Scientist: The target is a GreA/GreB family elongation factor from Bradyrhizobium, possibly just one domain of it.
Target sequence: MISDTTAWSSAVRLGCEVKFVEIGTSHLRRGRLVLPDETRTANCISVLSPIGTALLGLGPGQSIRWTERGRERSLAVLEVRASGVSPQT
Starting binder, a nanobody numbered straight along its chain: QVQLVESGGGLVQPRGSLRLSCAASGFISKVVLLSWYRQAPGKEREMVSTIVLSDGFTNYSDSVKGRFTISRDNAKNTVYLHMNSLKPEDTAVYYCNAITASDSPWGQGTQVTVSS

The predicted pose of the binder on its target:
Amino acid sequence: MISDTTAWSSAVRLGCEVKFVEIGTSHLRRGRLVLPDETRTANCISVLSPIGTALLGLGPGQSIRWTERGRERSLAVLEVRASGVSPQT
Amino acid sequence: QVQLVESGGGLVQPRGSLRLSCAASGFISKVVLLSWYRQAPGKEREMVSTIVLSDGFTNYSDSVKGRFTISRDNAKNTVYLHMNSLKPEDTAVYYCNAITASDSPWGQGTQVTVSS
Repeated sequence: MISDTTAWSSAVRLGCEVKFVEIGTSHLRRGRLVLPDETRTANCISVLSPIGTALLGLGPGQSIRWTERGRERSLAVLEVRASGVSPQT
Repeated sequence: QVQLVESGGGLVQPRGSLRLSCAASGFISKVVLLSWYRQAPGKEREMVSTIVLSDGFTNYSDSVKGRFTISRDNAKNTVYLHMNSLKPEDTAVYYCNAITASDSPWGQGTQVTVSS
């Protein structure tokens, strides 16, 4: 039986672990979206950072383009994992 | 477990055109994006163009903008690179790369040679 767990974790939000790629590279990247005062471990991404802001609300297979310091950047989301609490029992 | 096969390379005159194909097989539903890269002798492999399969987003390196177009045919699981206004500096082995959540497989490459 196919679990529907991925459906309700499909959009990036605070606390999610996200795997993504910056378009133009072949390097997979991973991070957890956190509040700025929670960036105490490796691979945390502040939701207020440019990349954190760009990731919010995207689902797997979605991409976004933005301008940062006069340069165009873009990324694609590969995987989103909800943090902590699962609705599974 | 995605396999990629490039084709369409060859010898072409300057200002000529070629169309490269990258046929994907295997677990193709896992592919998020496909890219063309190229490597000329003595140079590092460089990105040429990318297409994100779900939303159709495309990106091009500055060296090929306006001359190359990436497109796809979902029915054939194939991505194309349409190359126009070819220059001798476009001579390279062209590689297809796929990115999934877990890996980034490569094809074996196809040679493009633009005579000088």
Both the structures and the effects of the mutations come from computation, by scoring the interface, and not from laboratory measurement. The first design is I99R, in CDR3, which swaps a nonpolar side chain for a long, positively charged one. How does it do?

Colleague: I99R ranks better than the starting binder, so it becomes the baseline. Ile99 sits against the target's Val21, Ser26 and Leu78, whereas Arg99 keeps only Leu78. Nearby, the binder's Tyr37 now hydrogen-bonds to the side chain of Ser26 instead of its backbone, and the binder's Ser54 no longer rests against Gly61. On a simple count, that is less contact, not more, so the contacts don't explain the gain.

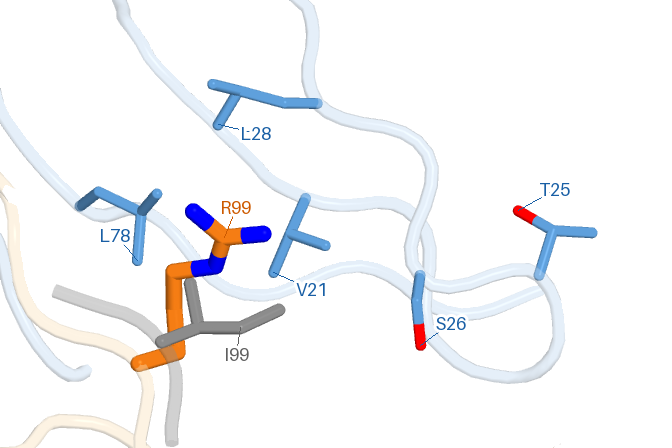
Close-up of I99R, with the old side chain in gray, the new one in orange and the target's Val21, Thr25, Ser26, Leu28 and Leu78 in blue. Dashes in these pictures mark polar contacts in a single prediction; only those that persist from model to model count as bonds in the text.

Scientist: Next to it in CDR3 is Thr100. What does T100H do, putting an aromatic ring there?

Colleague: T100H ranks worse, and the baseline stays as it is. Thr100 has only a marginal contact with the target's Leu78, and His100 has the same. Nothing in the contacts accounts for the loss. All they show is that the larger ring finds no new partner on the target.

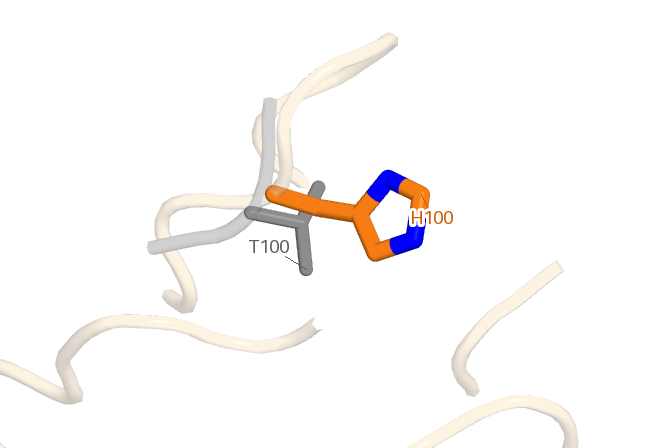
Close-up of T100H, where no target residue is close enough to be drawn.

Scientist: Now two mutations together in CDR2: D55N + N59D. One removes a negative charge and the other adds one.

Colleague: D55N + N59D brings a large predicted loss, so neither mutation is kept. In the baseline, the side chain of Asp55 hydrogen-bonds to the target's Ser63, and Asn59 lies against Ile23. With both changed, the model can't place the binder reliably, so there are no new contacts to read. A charge at 59 may sit poorly beside nonpolar Ile23, but losing the charge at 55 could matter as much, and this design can't separate them.

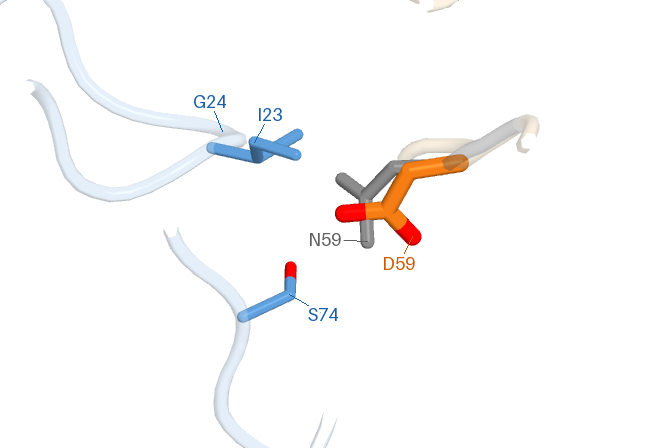
Close-up of N59D, with the target's Ile23, Gly24 and Ser74.

Scientist: What about T50Y + A101G? That puts a large aromatic side chain in CDR2 and strips a small one from CDR3.

Colleague: By the score, T50Y + A101G is far inferior to the baseline, which remains unchanged. Thr50 normally lies against the target's Ile23, while the backbone of Ala101 hydrogen-bonds to Lys19. Again the model finds no dependable arrangement for the complex. Tyr50 may simply be too big for its spot, though the pair alone can't show which mutation does the damage.

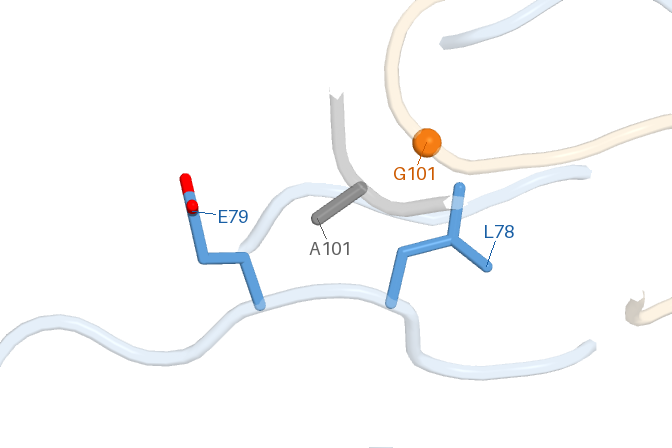
Close-up of A101G, with the target's Leu78 and Glu79.

Scientist: V52T is a subtler swap in CDR2, similar in size but more polar. Does it matter?

Colleague: It does: predicted affinity falls with V52T, and Val52 stays. Val52 makes a nonpolar contact with the target's Ser63, and Thr52 replaces it with a hydrogen bond to the same residue. The likely reading is that this bond doesn't repay what is lost when a nonpolar side chain becomes a polar one.

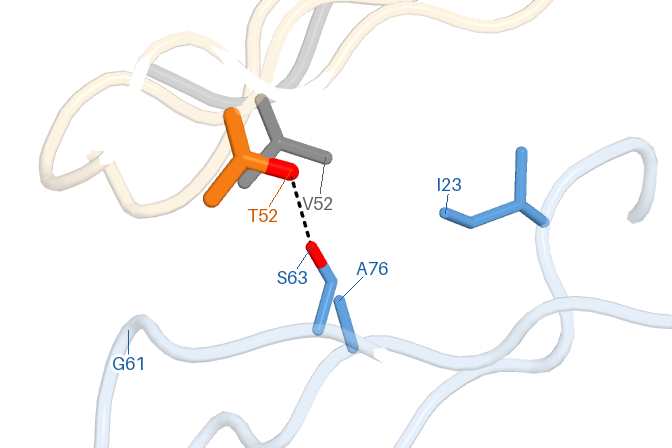
Close-up of V52T, with the target's Ile23, Gly61, Ser63 and Ala76.

Scientist: Back to position 50, this time alone: T50I, which is bulkier and fully nonpolar.

Colleague: The predicted effect of T50I is strongly negative, and the baseline keeps Thr50. That residue touches the target's Ile23, so a nonpolar replacement might look like a natural match. Instead, the model loses any trustworthy placement of the binder. Size is a plausible reason, since Ile is larger than Thr, although the lost hydroxyl could also play a part.

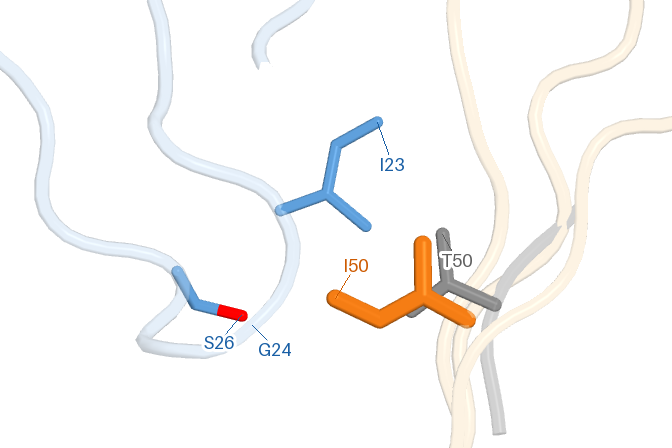
Close-up of T50I, with the target's Ile23, Gly24 and Ser26.

Scientist: And position 55 alone? D55Q gives a longer side chain that can still hydrogen-bond but carries no charge.

Colleague: D55Q ranks far worse, so Asp55 stays. The surprise is that Gln55 still hydrogen-bonds to the side chain of the target's Ser63 and adds a bond to its backbone. Around it, the binder's Leu33 gains contact with Ala76 and Asn59 gains a hydrogen bond to Ser74, but Phe57 lets go of Ile23 and Ser74. The number of hydrogen bonds is therefore not the issue. The missing negative charge may be.

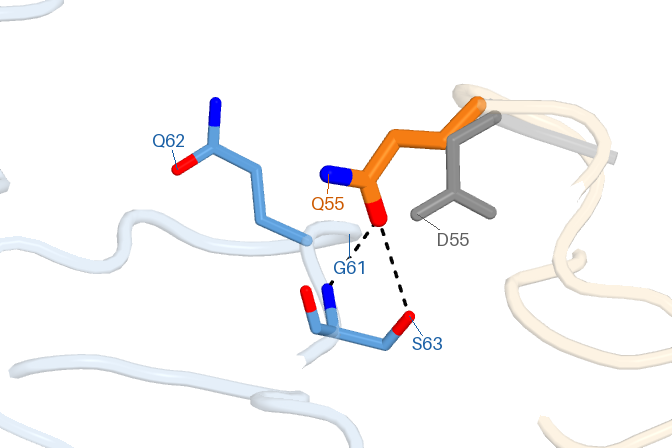
Close-up of D55Q, with the target's Gly61, Gln62 and Ser63.

Scientist: T50W puts the largest side chain of all at position 50. What happens?

Colleague: T50W is another large predicted loss, and the baseline holds. The contact between Thr50 and the target's Ile23 has no readable successor, because the model settles on no convincing pose. Trp fits the same inference as Ile: this spot appears to have little room for anything larger than Thr.

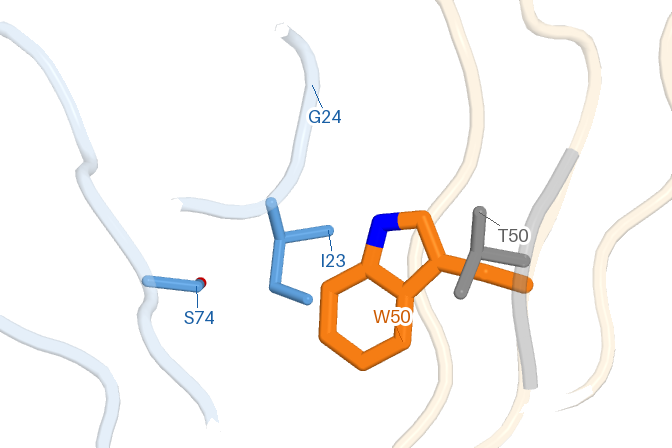
Close-up of T50W, with the target's Ile23, Gly24 and Ser74.

Scientist: Ser54 is also in CDR2. How does S54K fare, with a long, positively charged side chain replacing a short polar one?

Colleague: S54K is superior by the score, and Lys54 joins Arg99 in the baseline. The side chain of Ser54 hydrogen-bonds to the backbone of the target's Gly61. Lys54 bonds to the backbone of Pro60 instead and also lies against Gly61. Its extra length probably helps, letting one side chain engage both residues.

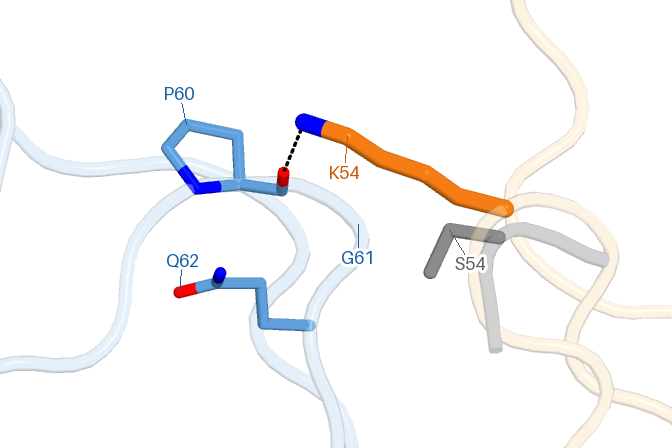
Close-up of S54K, with the target's Pro60, Gly61 and Gln62.

Scientist: In CDR3, what does A101S do? It adds just a hydroxyl.

Colleague: A101S leaves the predicted affinity about where it was, so Ala101 is kept. Ala101 has two contacts in the baseline: its backbone hydrogen-bonds to the target's Lys19, and its side chain touches Leu78. Ser101 keeps the first and loses the second. The surviving bond comes from the backbone, which may be why the side chain matters little here.

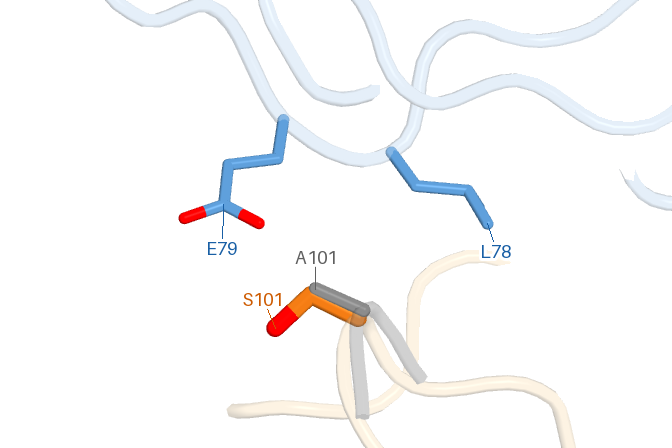
Close-up of A101S, with the target's Leu78 and Glu79.

Scientist: N59L makes position 59 in CDR2 nonpolar. Is that useful?

Colleague: No, N59L ranks worse, and Asn59 remains. Both Asn59 and Leu59 rest against the target's Ile23. A nonpolar pair like Leu and Ile would normally seem favorable, so the listed contacts don't explain the loss.

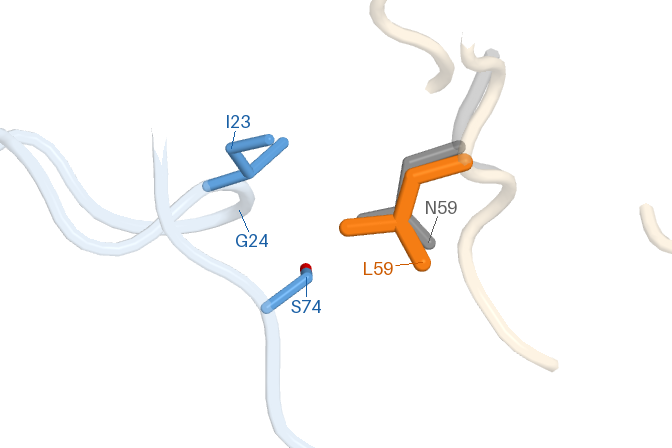
Close-up of N59L, with the target's Ile23, Gly24 and Ser74.

Scientist: S104D adds a negative charge near the end of CDR3. Does the score respond?

Colleague: Hardly: S104D scores about level with the baseline and isn't adopted. Neither Ser104 nor Asp104 has a lasting contact with the target. The one change is at a distance, where the side chain of Arg99 loses a hydrogen bond it makes in the current baseline to the backbone of the target's Ser26. With no direct partner for the new charge, a small effect is unsurprising.

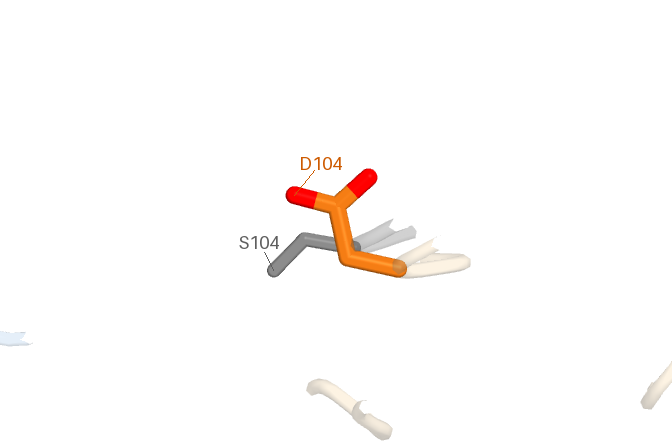
Close-up of S104D, where no target residue is close enough to be drawn.

Scientist: Now F57M + R99I. The first replaces an aromatic ring in CDR2 with a flexible nonpolar chain, and the second returns position 99 to its original Ile.

Colleague: F57M + R99I comes out roughly even, so the baseline doesn't move. Phe57 touches the target's Ile23, Ser63, Arg65 and Ser74, while Met57 keeps only Ser63 and Arg65. Ile99 gives up Arg99's hydrogen bond to the Ser26 backbone but meets Val21 and Leu28 as well as Leu78. The binder's Tyr37 and Asn59 also pick up hydrogen bonds, to the Thr25 backbone and to Ser74. Gains and losses may cancel, but the design can't say what each mutation contributes.

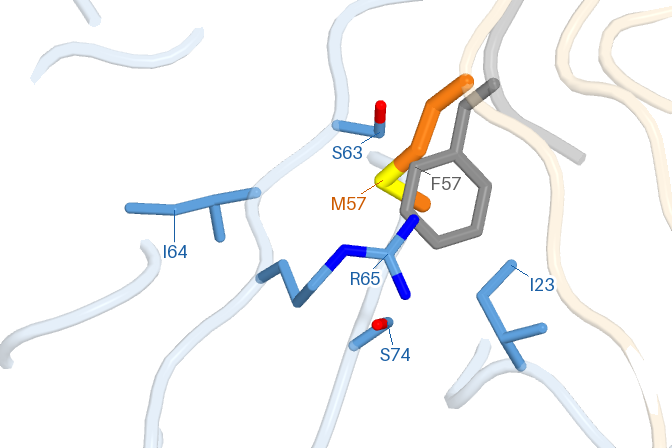
Close-up of F57M, with the target's Ile23, Ser63, Ile64, Arg65 and Ser74.

Scientist: A101K puts a long, positively charged side chain at position 101. What is the outcome?

Colleague: A101K makes no real difference to the ranking, and Ala101 stays. The backbone bond to the target's Lys19 and the contact with Leu78 both survive, and Lys101 adds a salt bridge with Glu79. That looks like a bonus on paper, yet the score doesn't reward it. Perhaps the cost of drawing two charges away from water offsets the attraction.

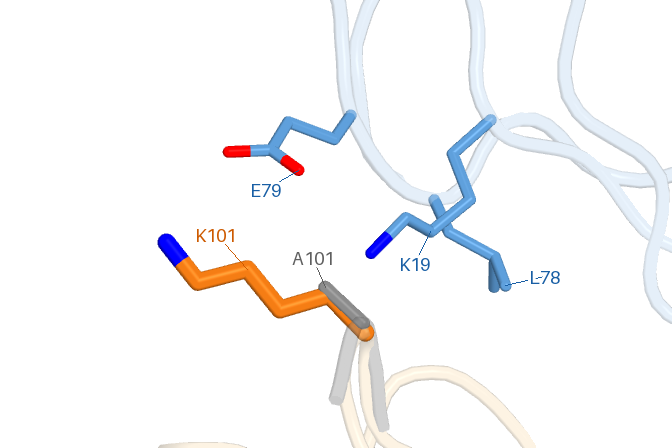
Close-up of A101K, with the target's Lys19, Leu78 and Glu79.

Scientist: R99F + T100L makes two neighbors in CDR3 nonpolar at once. Better or worse?

Colleague: Much worse: R99F + T100L carries a large predicted loss, and the baseline is unchanged. Phe99 touches the target's Val21 and Leu78 but lacks Arg99's bond to the Ser26 backbone, and Leu100 has the same marginal contact with Leu78 as Thr100. Elsewhere, the binder's Val32 gains Gly61, while Lys54 loses its bond to the Pro60 backbone. The two lost polar bonds may outweigh the added nonpolar contact, though the mutations can't be judged separately.

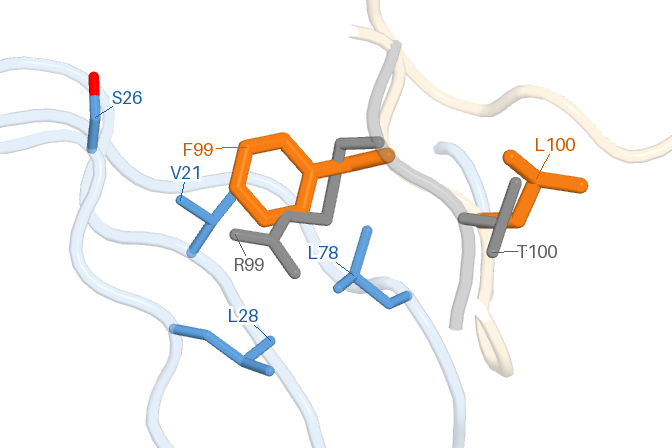
Close-up of R99F + T100L, with the target's Val21, Ser26, Leu28 and Leu78.

Scientist: What about L33F + D55S? It enlarges a CDR1 side chain and shortens the one at position 55.

Colleague: L33F + D55S falls far below the baseline, and neither mutation is carried forward. Leu33 has only light contact with the target's Val21, Ile23 and Ala76, while Asp55 hydrogen-bonds to both the backbone and side chain of Ser63. With the pair in place, the model offers no reliable pose. Ser55 lacks the negative charge, as Asn55 and Gln55 do, so that is a reasonable suspect, but the bulk of Phe33 can't be ruled out.

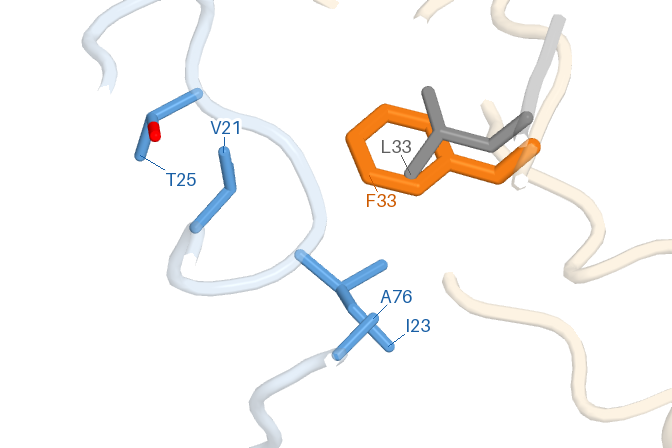
Close-up of L33F, with the target's Val21, Ile23, Thr25 and Ala76.

Scientist: And I28V + F57L? One trims a CDR1 side chain slightly, and the other swaps the aromatic ring at 57 for a smaller nonpolar group.

Colleague: Predicted affinity rises with I28V + F57L, and both mutations enter the baseline. Position 28 has no steady contact with the target before or after. Leu57 gives up Phe57's contacts with Ile23 and Ser74, keeps Ser63 and Arg65, and adds Ile64. The binder's Val32 gains Gly61, while Arg99 loses its bond to the Ser26 backbone. A compact nonpolar side chain may suit the Ile64 contact, but the pair was scored only together, so the credit can't be assigned.

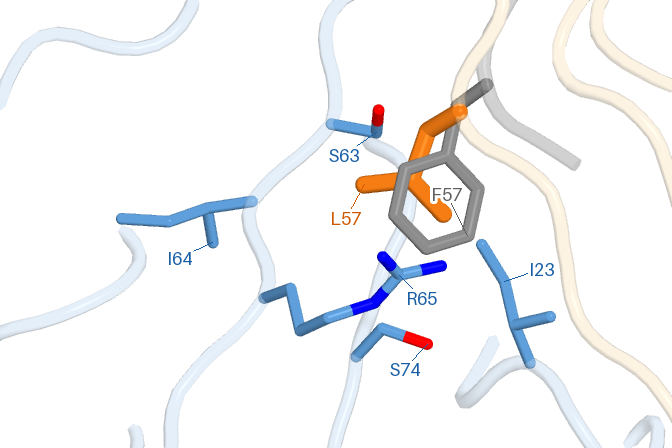
Close-up of F57L, with the target's Ile23, Ser63, Ile64, Arg65 and Ser74.

Scientist: Which design stands as the overall best, and how does it compare with the start?

Colleague: It is this last one, which combines I28V, S54K, F57L and I99R. It ranks far better than the starting binder, and its modelled interface is confident.
Final binder sequence: QVQLVESGGGLVQPRGSLRLSCAASGFVSKVVLLSWYRQAPGKEREMVSTIVLKDGLTNYSDSVKGRFTISRDNAKNTVYLHMNSLKPEDTAVYYCNARTASDSPWGQGTQVTVSS

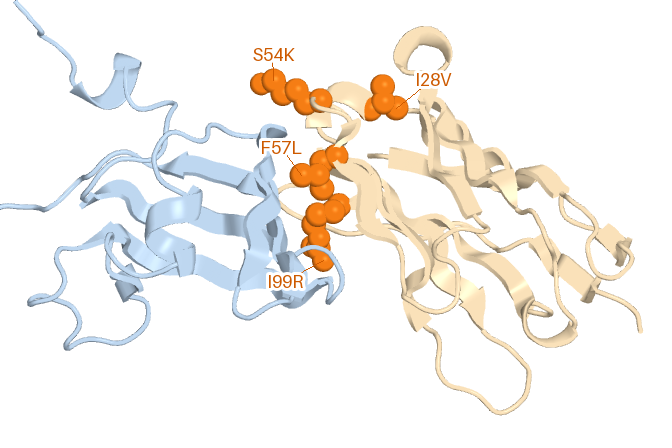
The whole final complex, with the target in pale blue, the binder in pale orange and the side chains that differ from the start as orange spheres.

Scientist: So what does this target want from a binder?

Colleague: The predictions place most of the demands on CDR2. At 55 they favor Asp, whose side chain bonds to the target's Ser63. All three neutral replacements go with large losses, though only Gln was tested alone. At 50 they favor a side chain no bigger than Thr beside Ile23: Ile and Trp each fail alone, and Tyr fails in a pair. Nonpolar Val suits 52 better than Thr, and long, charged Lys suits 54 better than Ser, reaching Pro60 and Gly61. Asn is preferred to Leu at 59, for reasons the contacts don't reveal.

Position 57 accepts different nonpolar side chains. Leu is in the best design, but its own share of that gain is unknown.

In CDR3, Arg is favored over Ile at 99 in the one direct comparison, while later pairs leave its value less certain. Thr is preferred to His at 100. Position 101 tolerates Ala, Ser or Lys, consistent with its backbone making the bond to Lys19, and 104 seems indifferent to an added charge. Tyr37, Met47 and Thr58 also touch the target, but no mutation tests them.

What the predictions advise against is bulk at 50, losing the charge at 55, and assuming that an extra hydrogen bond or salt bridge must help. D55Q, V52T and A101K each gain one without ranking better.